# Side-chain substitutions in a minibinder against a rhodanese domain-containing protein

The target was a rhodanese domain-containing protein from Candidatus Thorarchaeota, or possibly one domain of it. Its binding site consisted mostly of loops, with smaller contributions from helix and strand. Every structure and binding effect described here was computed rather than measured.

Target sequence: MVDGSNLAYHLAPSGIPRVRNLIVGYQSLTKAGYRVITVISAALSHNIDQPDVLQGLIDRGQVIKAESGTNDDLTIIRIAQRDNADIVSNDRFLEWRDRYPWLESRLKRYRMTPSGLILSRSLGVQQKR

Starting design, a 68-residue minibinder: NNNGRFRITDEELRDIRMALANIAKLPSAQRYSAAKHLFKMLFSMAEDGEISEALYRRFRRALRRILQ

Co-folded model of the target and the binder:
Amino acid sequence: MVDGSNLAYHLAPSGIPRVRNLIVGYQSLTKAGYRVITVISAALSHNIDQPDVLQGLIDRGQVIKAESGTNDDLTIIRIAQRDNADIVSNDRFLEWRDRYPWLESRLKRYRMTPSGLILSRSLGVQQKR
Amino acid sequence: NNNGRFRITDEELRDIRMALANIAKLPSAQRYSAAKHLFKMLFSMAEDGEISEALYRRFRRALRRILQ
Repeated sequence: MVDGSNLAYHLAPSGIPRVRNLIVGYQSLTKAGYRVITVISAALSHNIDQPDVLQGLIDRGQVIKAESGTNDDLTIIRIAQRDNADIVSNDRFLEWRDRYPWLESRLKRYRMTPSGLILSRSLGVQQKR
Repeated sequence: NNNGRFRITDEELRDIRMALANIAKLPSAQRYSAAKHLFKMLFSMAEDGEISEALYRRFRRALRRILQ
């Protein structure tokens, strides 16, 4: 499961979140053999650079929009818990670690590279540059 | 990336500097959300040793100025 708002904002030079990051992330993770569900905040729909493209991803079931007025972090955590899924995000979720200790083992960090999204591993597994 | 740590590239550093400049130009409603997400990313990079503590504090100070 992808934290879509975190991914869309990742290193966006304009400060405006990018739908391209969601597309690249989905393609990269699917190619790596994952079943991919991307969750976004309701607010992201209003802030994203290409709202029509985002709506297309929602219509195709690649992206799930969280309910308006819900806590985004909690929604992500609850869906991941329900589905027994890993969370792809560069957010550490520190305020939730005591309540949801399983986050430590299921949180997967990522990097965006010219060739796509790659998952970061622990210090015991080096990444290529 | 010595000691198993990964450092940011020059391109990533440029993207952070551009984001800081451009977030300051956003309407106030969009500015807070963009600044919040950039702050979270920088915090994670600093904790993982991808950026130095000094660089993190410099970027954090710039973000605080944007929100004031």

The binder's first helix lay along the target's L11–S14 loop, while its second ran from target Y9 past N90–L94 to R109. Each candidate carried substitutions in the baseline, meaning the best design so far, and was compared with it.

## D15N

Binder D15, in the first helix, rested against target L11. Replacing it with asparagine was predicted to be neutral. The amide kept the same contact, suggesting that charge mattered little here, and the baseline stayed unchanged.

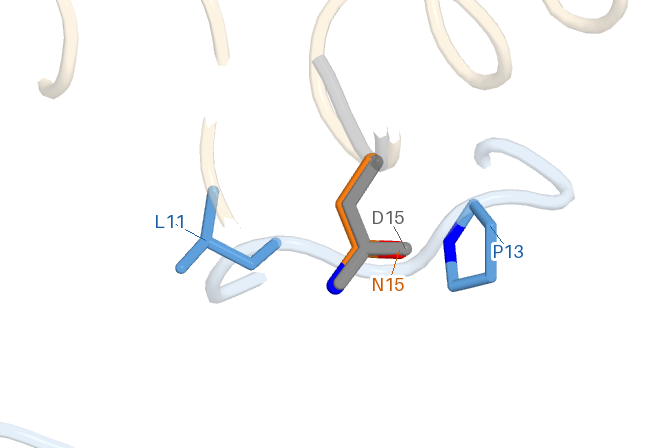
D15N near target L11 and P13, with the old side chain gray, the new one orange and target residues blue. Each close-up shows one of several predicted models, with close polar atoms joined by dashes; the text goes by what most predictions agree on, which may be fewer bonds.

## E12M

One turn earlier, binder E12 touched target L11 and formed a salt bridge with target R111. Methionine was predicted to weaken binding greatly and was discarded. The complex could no longer be modelled reliably, perhaps because a nonpolar side chain suited the arginine's surroundings poorly.

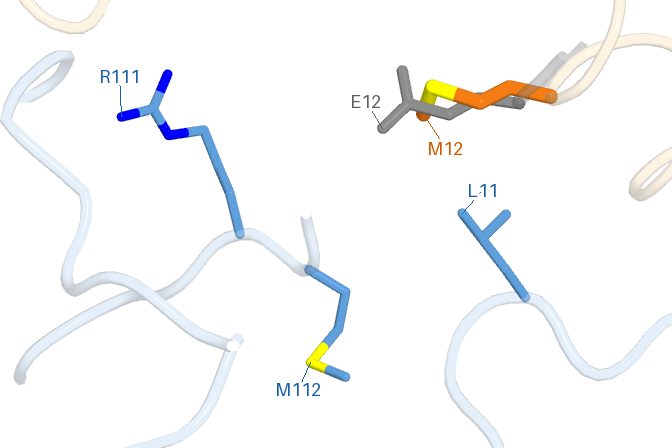
E12M beside target L11, R111 and M112.

## E50Y

Binder E50, in the loop after the second helix, also paired with target R111. The tyrosine candidate ranked about the same and was not kept. Its ring lay against the arginine, possibly compensating for the lost salt bridge.

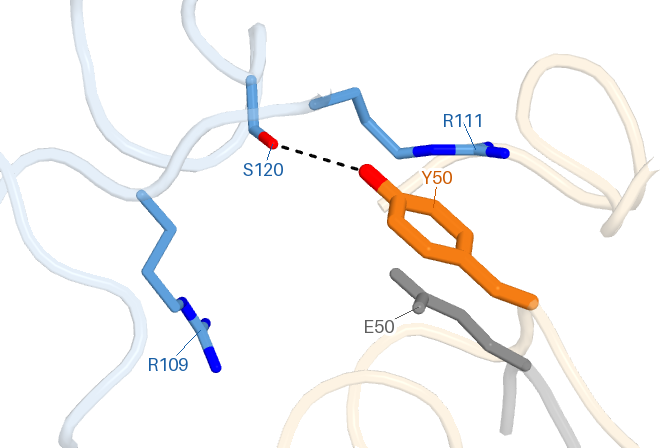
E50Y with target R109, R111 and S120.

## E47F

In the second helix, binder E47 only grazed target R92. Phenylalanine made no appreciable difference to predicted binding, so the baseline stood. The ring reached target R92 and L94, and the backbone of binder S44 gained a hydrogen bond to target R109, but these additions brought no evident benefit.

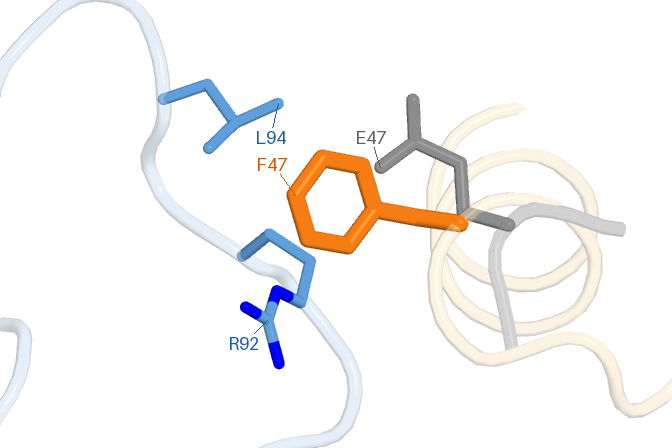
E47F next to target R92 and L94.

## H37Y

Binder H37, also in the second helix, leaned on target Y9. Tyrosine was predicted to strengthen binding and entered the baseline. It contacted target S5 and N6 as well as Y9, so the larger ring probably covered this helical patch more fully. The gain came despite binder K40 losing its salt bridge to target D73.

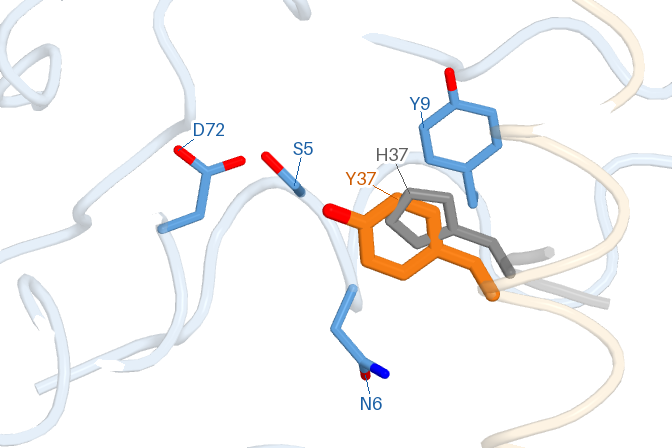
H37Y with target S5, N6, Y9 and D72.

## E12D

This substitution shortened binder E12, the partner of target L11 and R111, while preserving its charge. It was predicted to be neutral and was not adopted. Aspartate still touched L11 but lost the salt bridge, while binder E50 switched from target R109 to R111 and binder K40 regained target D73. Taken with E12M, this suggested that an acidic or polar side chain mattered more than that particular bridge.

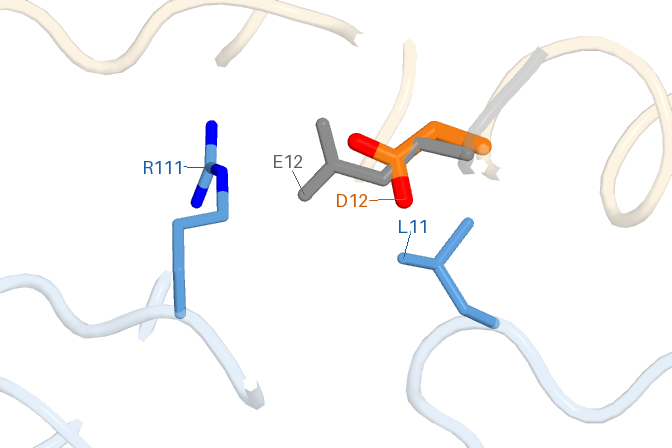
E12D beside target L11 and R111.

## Y37L

Binder Y37, spanning target S5, N6 and Y9, was exchanged for leucine. This was expected to hurt badly, and tyrosine stayed. No dependable binding mode emerged. Because both histidine and tyrosine had supported one, the patch seemed to favor a flat, polar ring over a branched aliphatic group.

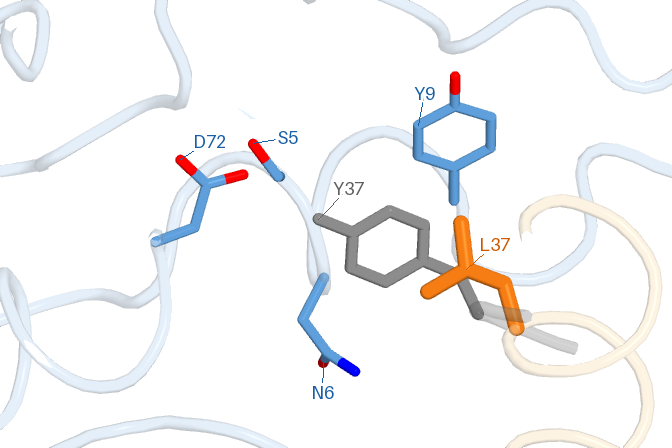
Y37L with target S5, N6, Y9 and D72.

## Q30R, K40F and M45L

In the second helix, binder Q30 and M45 had brushed target N47 and R109, respectively, and binder K40 formed a salt bridge with target D91. Substituting all three gave a candidate that ranked far worse and was dropped. Its position on the target was uncertain, and the loss could not be traced to any one substitution.

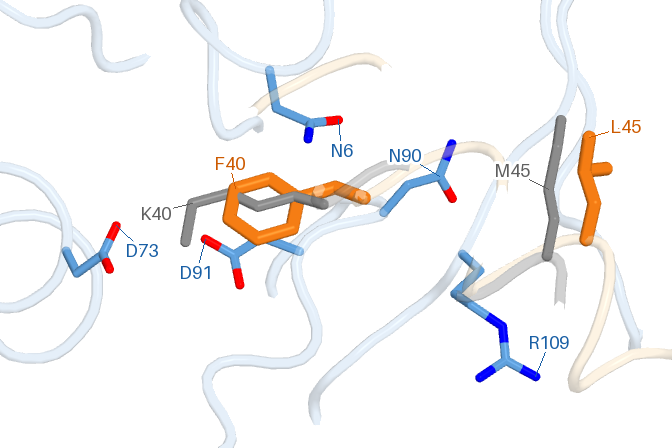
K40F and M45L among target N6, D73, N90, D91 and R109.

## F6M, R7P and A21K

In the binder's N-terminal loop, F6 lay against target R111 and the backbone of R7 hydrogen-bonded to it. Binder A21, in the first helix, had no consistent partner. Together, the substitutions were predicted to be beneficial, and all were carried forward. The backbone bond now came from M6, while P7 scarcely met R111 and K21 remained out of steady contact. Proline may have stiffened the loop, although no individual contribution was isolated.

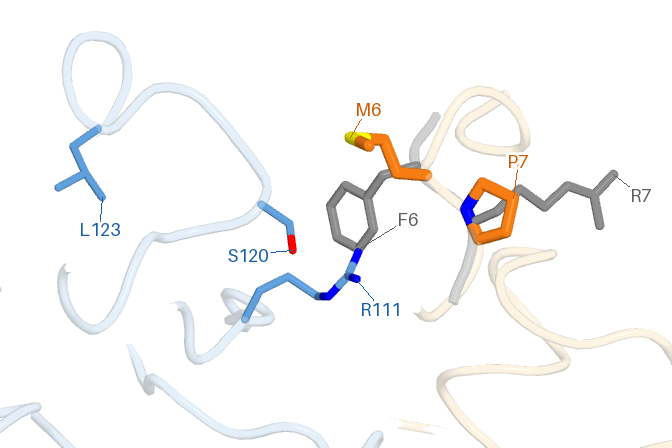
F6M and R7P near target R111, S120 and L123.

## A19H, S44N and E47K

Binder A19 shared a backbone hydrogen bond with target P13, binder S44 bonded to target N90 and R109, and binder E47 touched target R92. The combined candidate was predicted to bind much more weakly and was rejected. It had no reliable placement. Crowding at the two small residues was a plausible cause, as was adding lysine near arginines, but these could not be separated.

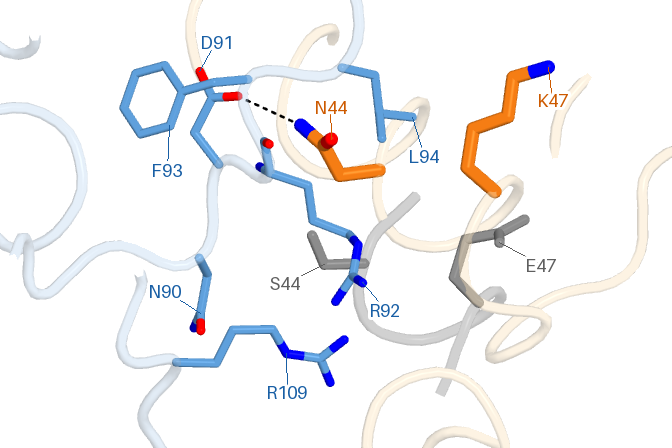
S44N and E47K with target N90–L94 and R109.

## M6R, Q30R and Y37H

Binder M6 held target R111 through its backbone, binder Q30 skimmed target N47, and binder Y37 covered target S5, N6 and Y9. The three substitutions were predicted to be strongly deleterious, leaving the baseline in place. R30 gained a hydrogen bond to the N47 backbone, but R6 lost its bond to R111 and H37 retained only Y9. Contacts also fell away at binder L26, A34 and F43. Undoing H37Y probably contributed, though it need not explain the whole loss.

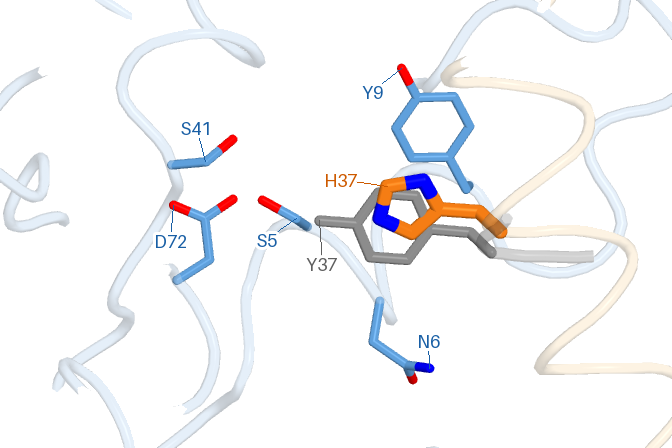
Y37H with target S5, N6, Y9, S41 and D72.

## N22V

Binder N22, in the first helix, hydrogen-bonded to the backbone of target P13 and touched target S14. Valine was expected to hurt severely and was not retained. No convincing complex was obtained. Valine's side chain cannot donate a hydrogen bond and is branched close to the backbone, so it likely fitted this loop poorly.

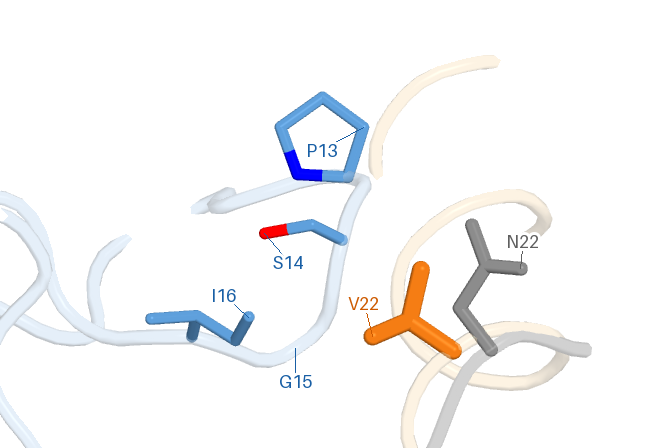
N22V, laid onto the earlier design's pose, beside target P13, S14, G15 and I16.

## M41A

From the second helix, binder M41 pressed against target H10 and L11. With alanine, the design was predicted to bind more tightly and became the baseline. A41 made only faint contact with those residues. Binder S44 traded its bonds to target N90 and R109 for bonds to target R92, and the backbone of binder P7 bonded to target R111. Removing bulk may have let the helix settle more comfortably.

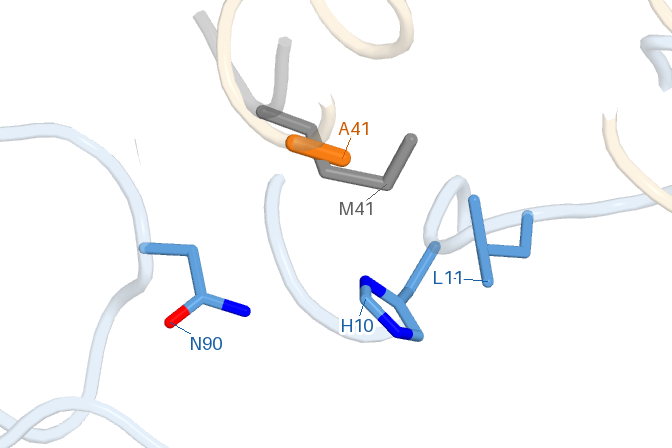
M41A near target H10, L11 and N90.

## K40F, E47D and E50A

Binder K40 paired with target D91, binder E47 touched target R92, and binder E50 paired with target R111. This combination ranked better and was adopted whole. The binder shifted: F40 lay on target N90 and D91, D47 formed a salt bridge with target R109, and A50 hardly reached R111. Binder A41 settled against target L11, and binder S44 returned to N90 and R109. The new seating may have explained the gain, with no single substitution demonstrably responsible. K40F, seen earlier in a poorly ranked combination, was evidently acceptable in this setting.

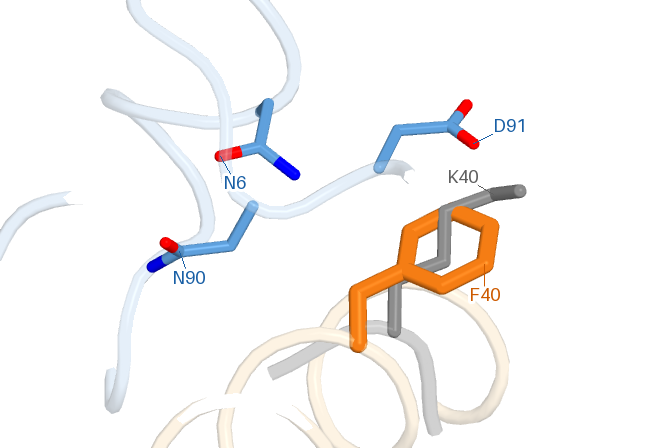
K40F with target N6, N90 and D91.

## D47Q

Binder D47, now paired with target R109, was replaced by glutamine. The effect on binding was predicted to be neutral, and aspartate remained. Q47 lost the salt bridge and only grazed R109, implying that the pairing contributed little.

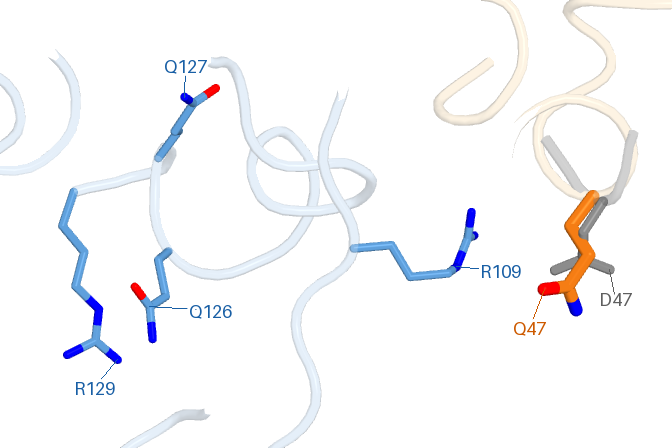
D47Q near target R109, Q126, Q127 and R129.

## D47N

Asparagine removed the charge from binder D47, the partner of target R109, while keeping its size. The candidate ranked level with the baseline and did not replace it. N47 made only glancing contact with target R109 and Q127, again suggesting a permissive position.

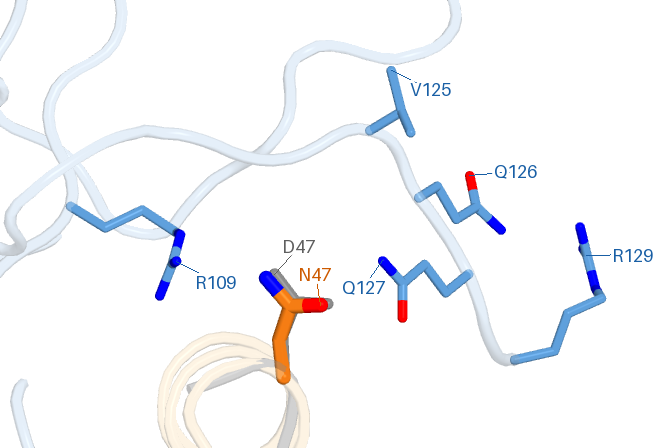
D47N near target R109, V125, Q126, Q127 and R129.

## M6E, F43Y and A50I

Binder M6 contacted target R111 and bonded to it through the backbone, binder F43 lay on target R92, and binder A50 brushed R111. These substitutions were expected neither to help nor to hurt overall and were not kept. E6 preserved the backbone bond, Y43 hydrogen-bonded to R92 and reached target R129, and I50 met R111. Lost contacts at binder A34 and M45, and the approach of binder R5 to the like-charged target R109, may have offset these gains.

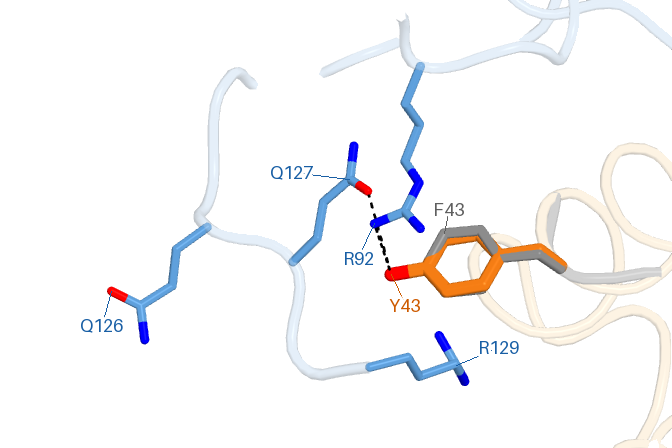
F43Y with target R92, Q126, Q127 and R129.

## The resulting design

The best design carried F6M, R7P, A21K, H37Y, K40F, M41A, E47D and E50A. It ranked far better than the starting design, and its interface was modelled with confidence.

Final sequence: NNNGRMPITDEELRDIRMALKNIAKLPSAQRYSAAKYLFFALFSMADDGAISEALYRRFRRALRRILQ

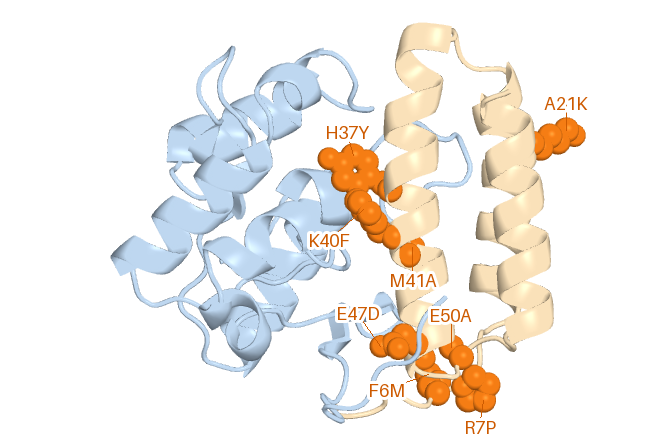
The whole final complex, with the target pale blue, the binder pale orange and side chains that differ from the start as orange spheres.

## What the target wants from a binder

The predictions favored tyrosine at binder position 37, covering target S5, N6 and Y9, and a small residue at 41, facing target L11. On the first helix, they favored an acidic residue at 12, near target L11 and R111, and asparagine at 22, bonding to the backbone of target P13.

Support for other positions was less direct. Binder A19 and S44 made close hydrogen-bonded contacts and were best left small, although they were changed only together. The M6–P7 loop against target R111 and binder F40 against target N90 and D91 each arrived within a favorable combination. Binder positions 15, 47 and 50 tolerated losing their charge.

The predictions argued against methionine at 12 or 41, valine at 22 and leucine at 37. Arginine at 30 remained suspect, having appeared only in unfavorable combinations. Overall, they favored fit at a few sensitive positions over extra contacts at tolerant ones.